Engineer: This site on the ABM domain-containing protein from Saccharomonospora viridis mixes acidic side chains, amides and hydrophobic patches on a mostly helical surface. A nanobody must cover the greasy parts without leaving buried polar groups unpaired.

The target is: MEIRAIAEMRIKPGVEIATVVECARQISSRAEEQDSATIAHNYYVDANRRLLVAHEHYEDSEAMIAHLNNMDPDVTQTLMSSVEVLSMRIFGKVSDELREMLTDFGSPSSSISSVGFTRR

The starting nanobody is: QVQLVESGGGLVRTGGSLRLSCAASGSNLRNLHFKWYRQAPGLQREWIATILYNGKATYASSVEGRFTGSRENEETVYLYLNNLEPEDTAVYYCEVLRLFSPDSYWGQGTQVTVSS

The predicted pose of the binder on its target:
């Protein structure tokens, strides 16, 4: 079952927005090059509200785990020191391993039901 | 609360080899990435290797081909130092970073001395 995640982050006062955007670019680019089971990894920036939003899409829980395990720790540390995580929501069938891994990110909410379709 | 202990340092002759280890202990030892640094007397601390949670390793150009990092398990990594030269003399430190945290933890270091 595919996994989708949305993370909302506030860029801390005094942090250059360009620094955060560069971290996001590096994370997304590395995932595109190296994480073949990551379907999409996009960032959206609202500079006026100092808001960074990640939209992530994975083939399954194992794909998300593989992405998280392959992230660059320097880039990730810079990003995490530059933002306050406001929320993280995960949609799909989250495996026990993925759930345990995500407890370090805070307490993300998850969804188990869906109604709708994806046009191919 | 992660504590790190480096070990394996010592005195070795030029051309020799050593294996350093870094062991993490404490609570919540999941999702750890390890980094190795060294600091020679009078110089700034130099990054030398990163070992990801999945075991993938990257190296500074100054040590690539001579040093090899490996992951024993979630809590312990090794750094194999080969073809050592006097210029490799330094205190070697590990740092651990937890995924999704801005914090990092450091060990006390282990001395490596390479004699000619």
């Amino acid at each position: 079952m595919e996994i989708r995640a949305i993370a909302e982050m506030r860029i801390k006062p005094g942090v250059e927005i360009a620094t955060v955007v560069e971290c996001a670019r590096q994370i997304s680019s590395r995932a595109e090059e190296q994480d073949s089971a990551t379907i999409a990894h996009n960032y959206y920036v609202d500079a006026n509200r100092r808001l960074l939003v990640a939209h992530e899409h994975y083939e399954d829980s194992e794909a998300m785990i593989a992405h998280l395990n392959n992230m660059d720790p320097d880039v990730t540390q810079t990003l995490m020191s530059s933002v306050e995580v406001l929320s993280m929501r995960i949609f799909g069938k989250v495996s026990d391993e993925l759930r345990e891994m995500l407890t370090d990110f805070g307490s993300p909410s998850s969804s188990i039901s869906s109604v709708g379709f994806t046009r191919r | 609360q992660v504590q790190l202990v480096e070990s394996g340092g010592g005195l070795v002759r030029t051309g020799g080899s050593l294996r350093l280890s870094c062991a993490a202990s404490g609570s919540n030892l999941r999702n750890l990435h390890f980094k190795w640094y060294r600091q020679a007397p009078g110089l700034q601390r130099e990054w030398i290797a990163t070992i990801l949670y999945n075991g993938k390793a990257t190296y500074a150009s100054s040590v690539e081909g001579r040093f090899t990092g490996s992951r024993e398990n979630e809590e312990t990594v090794y750094l194999y130092l080969n073809n050592l030269e006097p210029e490799d003399t330094a205190v070697y430190y590990c740092e651990v970073l937890r995924l999704f945290s801005p914090d990092s933890y450091w060990g006390q270091g282990t001395q490596v001395t390479v004699s000619s």

Analyst: Every structure and outcome here comes from comparing computer predictions, with nothing measured.

Engineer: The first candidate is L52R in CDR2, where leucine rests against target N70 and P73. What happens?

Analyst: It is predicted to impair binding. Arginine still touches P73 but lies near target R30, so repulsion between positive charges is a likely cost. Leucine stays.

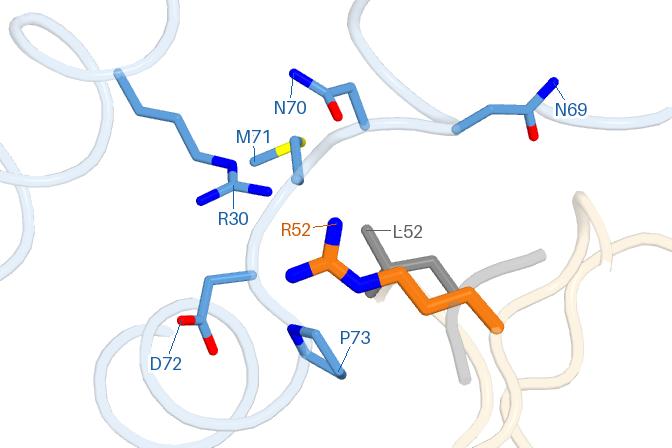
L52R beside target R30, N70 and P73, with the old side chain gray, the new one orange and target residues blue. Throughout, dashed lines are the polar contacts of just the one model drawn; the text counts only contacts that most of the models share.

Engineer: Binder N54 lies against target N69 and hydrogen-bonds to N70. What about N54E?

Analyst: Predicted binding is impaired, and the mutation is dropped. The complex has no reliable modelled arrangement, so blaming the loss of the amide's hydrogen-bond donor is only a guess.

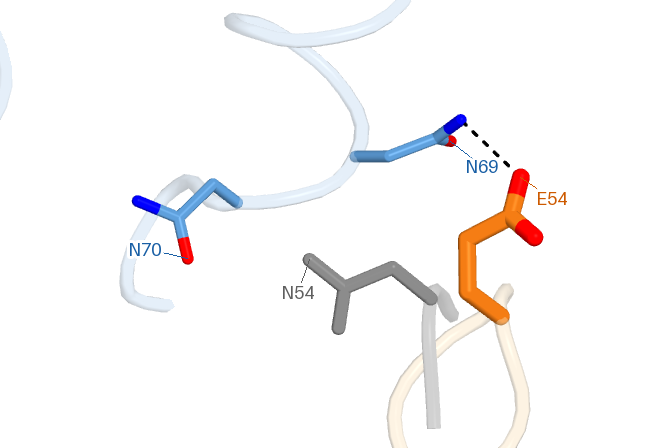
N54E with target N69 and N70.

Engineer: K35Y+D103E changes a CDR1 lysine that forms a salt bridge with target D74, and a CDR3 aspartate that grazes target Q77.

Analyst: That pair is predicted to impair binding greatly. Neither new residue can be placed with confidence. Losing the salt bridge is a plausible cause, although the two effects cannot be separated.

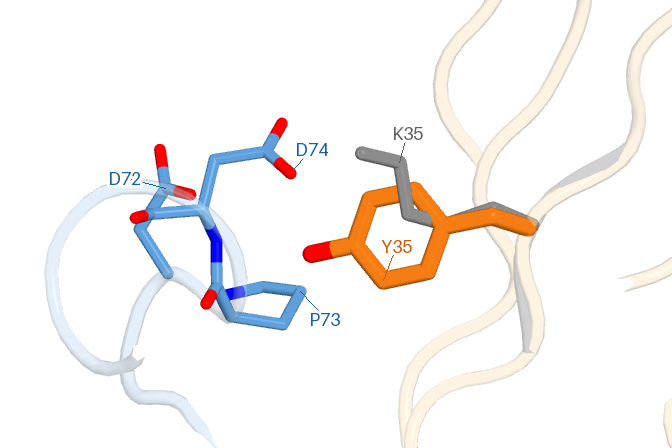
K35Y, overlaid on the earlier design's pose, with target D72, P73 and D74.

Engineer: And L52Y+R98Y? Binder L52 touches target N70 and P73, while R98 in CDR3 leans on target D104.

Analyst: The tyrosines are predicted to impair binding, so the starting nanobody remains the best design so far. Their placement is too uncertain for contacts to explain why.

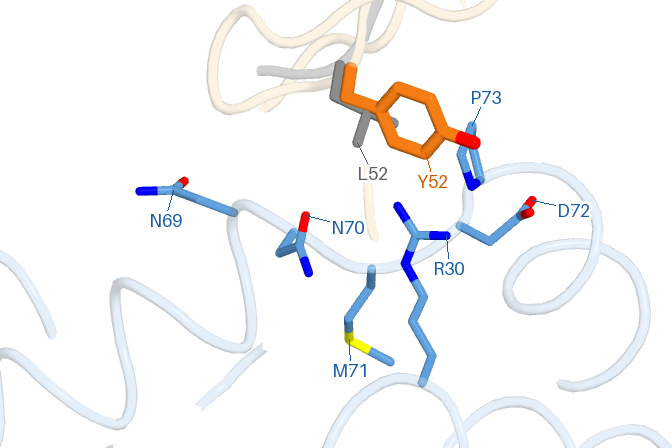
L52Y with target R30, N70 and P73.

Engineer: Binder H33 sits against target P73, and binder L97 against target Q77. How does H33N+L97H fare?

Analyst: A large impairment of binding is predicted, and neither mutation is kept. With no dependable structure, this candidate cannot tell us which is responsible.

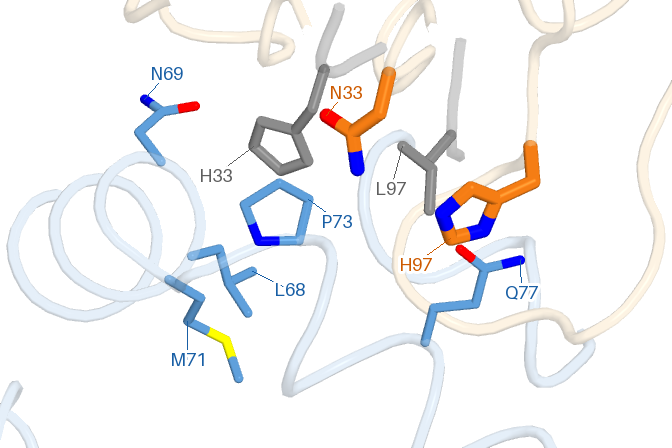
H33N+L97H with target M71, P73 and Q77.

Engineer: In CDR2, Y53 rests on target N69. What does Y53R do?

Analyst: It is predicted to improve binding greatly and is carried forward. Arginine keeps the contact with N69 and adds a hydrogen bond, probably because its long side chain brings a donor within reach of that amide. Elsewhere, binder L99 gains contact with target T76, while binder R30 loses its salt bridge to target E100 and binder R98 its contact with target D104.

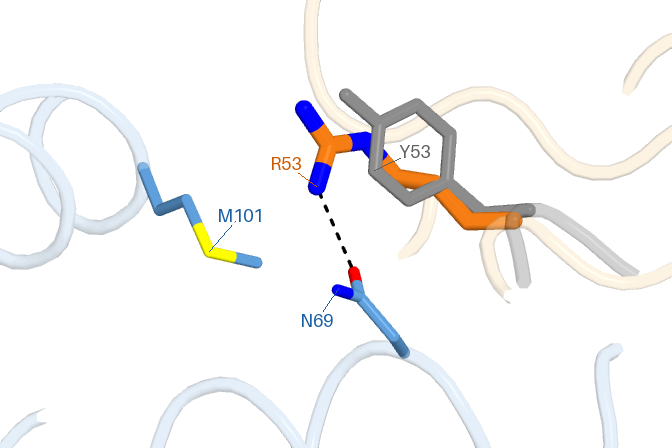
Y53R with target N69 and M101.

Engineer: On that background, what about L52Y alone, replacing the leucine against target N70 and P73?

Analyst: The prediction is impaired binding, so leucine remains. Tyrosine hydrogen-bonds to target R30 and touches M71 and P73, and binder R53 reaches target M101. However, binder N54 loses its hydrogen bond to target N70. The larger ring may disturb its neighbours at a cost that outweighs the new contacts.

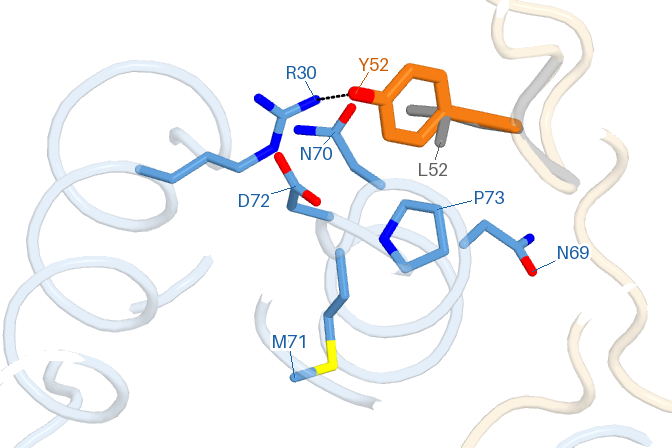
L52Y among target R30, N70, M71 and P73.

Engineer: R53V replaces the arginine that touches and hydrogen-bonds to target N69. What follows?

Analyst: Valine is predicted to impair binding severely. It still touches N69, but the hydrogen bond is gone, as is a salt bridge from binder R30 to target D104. Simple contact with N69 appears insufficient, and arginine is retained.

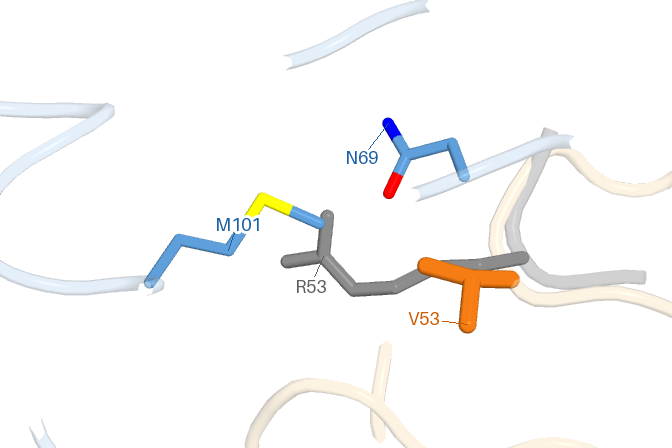
R53V with target N69 and M101.

Engineer: Consider L97N+P102Y in CDR3. L97 now touches target P73 and Q77. Binder P102 lies against target M80 and S81, with its backbone hydrogen-bonded to Q77.

Analyst: Together they are predicted to impair binding and are set aside. Asparagine hardly reaches Q77. Tyrosine hydrogen-bonds to the backbone of M80 and S81 but lacks proline's bond to Q77. A looser hold around Q77 could be the reason, with either mutation contributing.

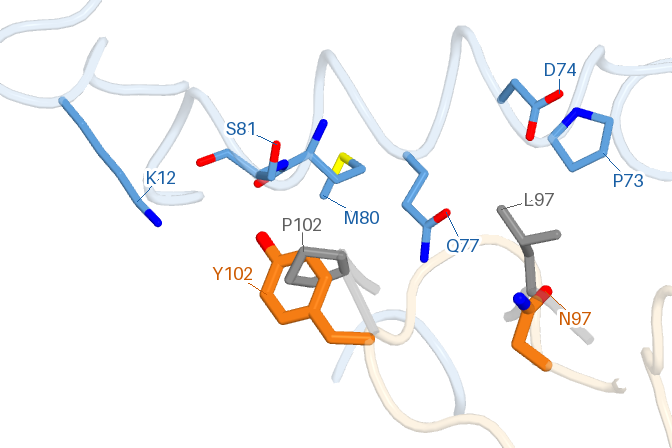
L97N+P102Y with target P73, Q77, M80 and S81.

Engineer: What about T50K+L97I? Both of these binder residues touch target P73, and L97 also meets target Q77.

Analyst: This candidate is predicted to improve binding and becomes the best design so far. Lysine keeps the P73 contact and forms salt bridges with target D72 and D74, while isoleucine stays against Q77. Binder S104 gains a hydrogen bond to Q77, and binder R98 again touches target D104. Matching the acidic patch with a positive charge is an appealing explanation, but neither mutation is tested alone.

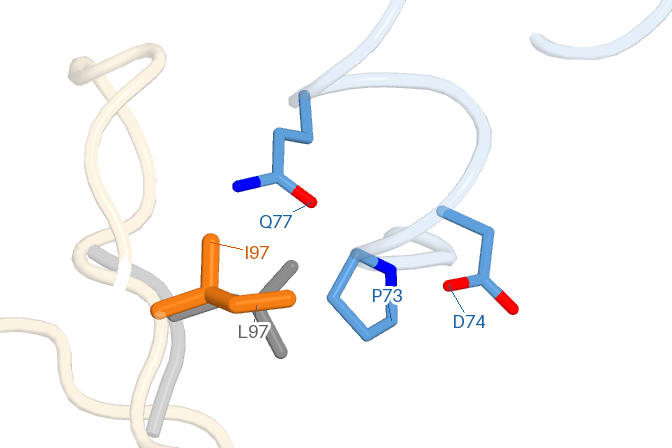
L97I with target P73, D74 and Q77.

Engineer: Binder H33 still rests on target P73. What does H33N do by itself?

Analyst: Predicted binding improves, and the mutation is kept. Asparagine also touches P73, and binder L99 loses contact with target T76, so the contacts do not explain the gain. The result casts suspicion on L97H in the earlier pair, although the surrounding design has changed too.

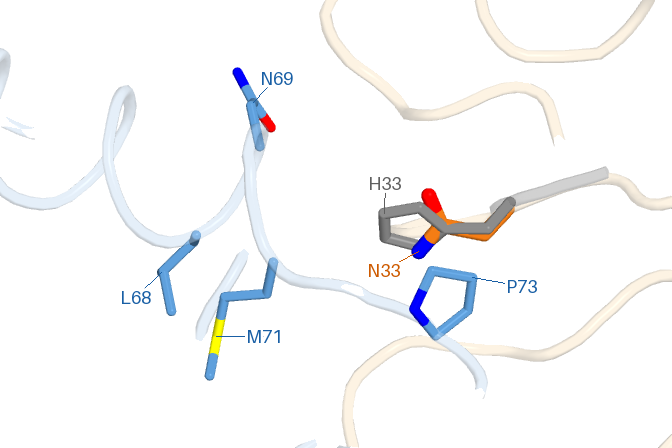
H33N with target L68, N69, M71 and P73.

Engineer: I97Y+F100W enlarges two CDR3 residues. I97 meets target Q77, and F100 nestles against target L68, L102, D104 and F105.

Analyst: The pair is predicted to impair binding sharply and is discarded. No trustworthy arrangement emerges. Crowding by either larger side chain is possible, but there are no contacts to confirm it.

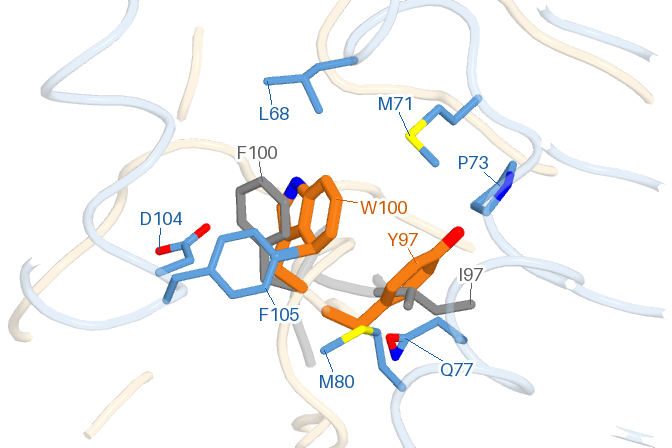
I97Y+F100W with target L68, Q77, D104 and F105.

Engineer: How about N54T+K56W? Binder N54 touches target N69, shares a backbone hydrogen bond with it, and also bonds to N70. Binder K56 hydrogen-bonds to target Q34 and N70.

Analyst: These mutations are expected to impair binding, so both original residues stay. Threonine merely touches N69, tryptophan finds no lasting partner, and binder N31 stops resting against target M101. Dismantling the CDR2 hydrogen-bond network probably accounts for the loss, though each mutation's share is unknown.

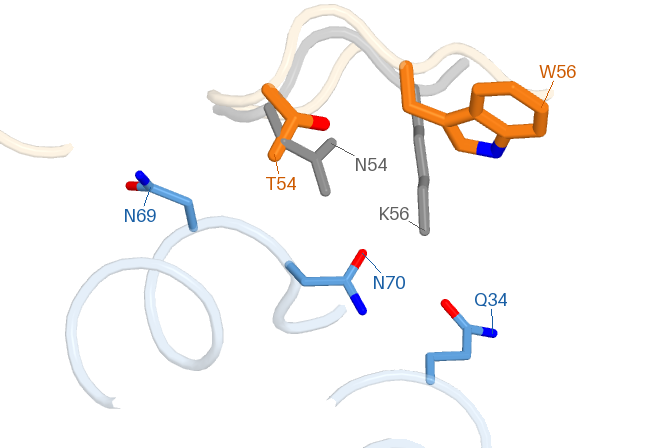
N54T+K56W with target Q34, N69 and N70.

Engineer: L52A shortens the leucine lying against target N70 and P73. What is the effect?

Analyst: It is predicted to impair binding greatly. Alanine only brushes target N69 and M71. Binder K50 also loses its contact with P73, and binder S104 its bond to target Q77. Leucine, which stays, seems to fill a space that a methyl group cannot, without arginine's charge or tyrosine's bulk.

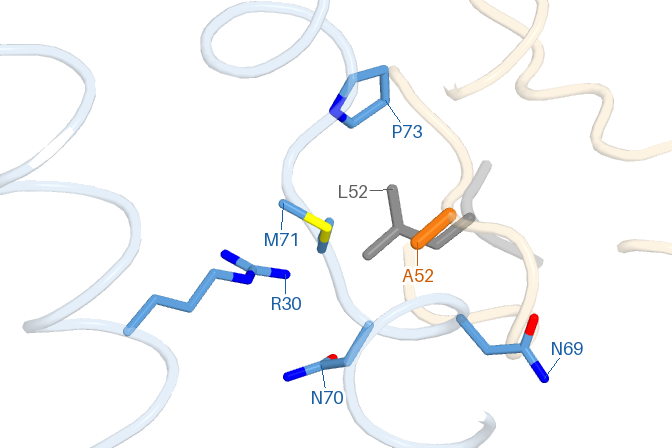
L52A with target N69, N70, M71 and P73.

Engineer: And F100V, replacing the ring that meets target L68, L102, D104 and F105?

Analyst: Predicted binding is strongly impaired, so phenylalanine remains. Valine touches target M80, D104 and F105 but misses both leucines. Its neighbours change too: binder L99 leaves target L68, and binder I97 and P102 lose their interactions with target Q77. The ring probably anchors CDR3 in this hydrophobic patch.

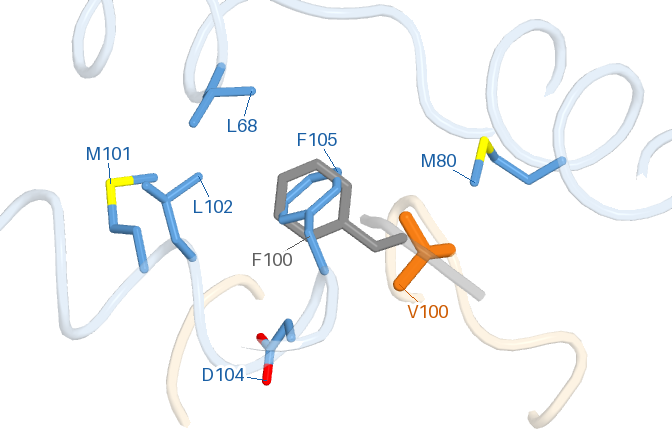
F100V with target L68, M80, L102, D104 and F105.

Engineer: L52M+P102T changes the leucine on target N70 and P73, and the proline that touches target M80 and S81 and bonds to Q77 through its backbone.

Analyst: The combination is predicted to impair binding and is not adopted. Threonine preserves proline's contacts, while methionine keeps P73 but trades N70 for target R30. Binder S104 loses its hydrogen bond to Q77. Either lost interaction might matter, and neither mutation can be singled out.

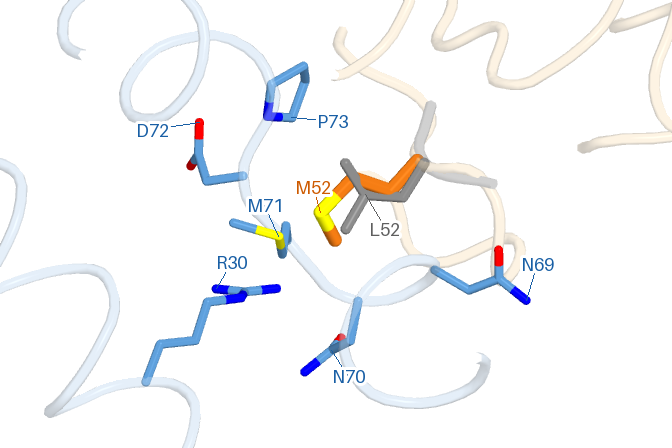
L52M with target R30, N70 and P73.

Engineer: What does R53G do, removing the side chain that lies along target N69 and hydrogen-bonds to it?

Analyst: Glycine is predicted to impair binding. It makes a backbone-to-backbone hydrogen bond with N69, but binder P102 loses contact with target M80 and S81, and binder S104 its bond to target Q77. The backbone bond may partly compensate, which would fit the heavier penalty for valine. Arginine stays.

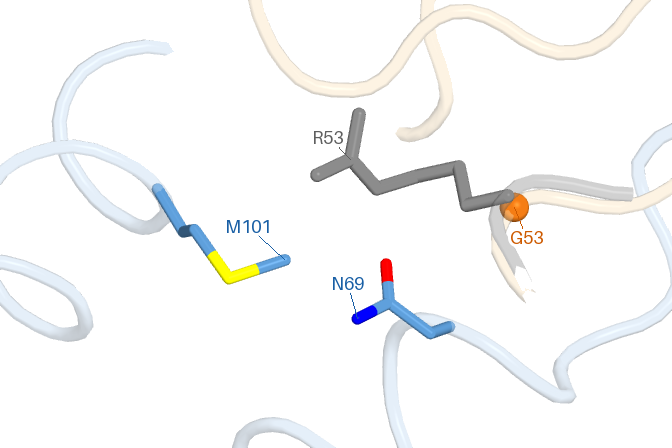
R53G with target N69 and M101.

Engineer: Which design comes out best overall?

Analyst: The one carrying H33N+T50K+Y53R+L97I. These mutations are predicted to improve binding greatly over the start, and the interface is modelled with confidence.

Its sequence is: QVQLVESGGGLVRTGGSLRLSCAASGSNLRNLNFKWYRQAPGLQREWIAKILRNGKATYASSVEGRFTGSRENEETVYLYLNNLEPEDTAVYYCEVIRLFSPDSYWGQGTQVTVSS

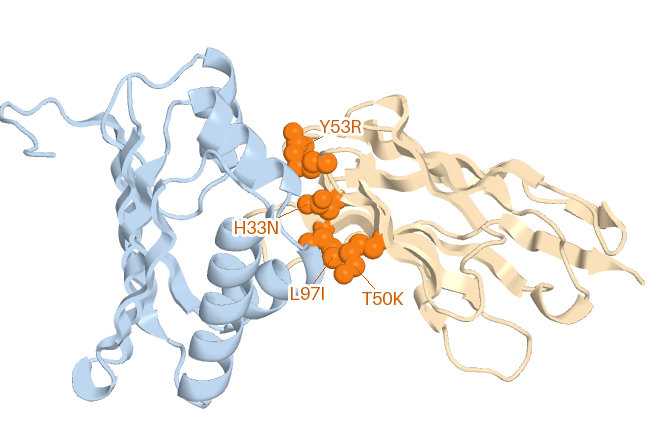
The whole final complex, with the target pale blue, the binder pale orange and side chains that differ from the start as orange spheres.

Engineer: What does this target want from a binder?

Analyst: The predictions favor well-fitted hydrophobic contacts surrounded by hydrogen-bond donors and carefully placed positive charges. In CDR3, that means an aromatic F100 against target L68, L102 and F105, with binder L99 alongside. Binder I97, P102 and S104 hold target Q77. In CDR2, they favor a medium-sized, uncharged leucine at 52 and a long donor, arginine, at 53 to engage target N69, with binder N54 and K56 bonding to target N70.

Around target P73, the preferred design has asparagine at binder position 33, and lysines at 35 and 50 that pair with the flanking aspartates, although K50's predicted benefit appears only together with I97. Binder N28, R30, N31 and R98 supply polar partners for target D104, but their individual importance is untested.

The predictions argue against a positive charge at binder position 52 near target R30, against shrinking binder L52, R53 or F100, and against replacing the CDR2 hydrogen-bond donors. Every candidate that introduces tyrosine or tryptophan also fares worse, though most carry a second mutation. Here, a new contact is worth judging alongside the neighbouring interactions it displaces.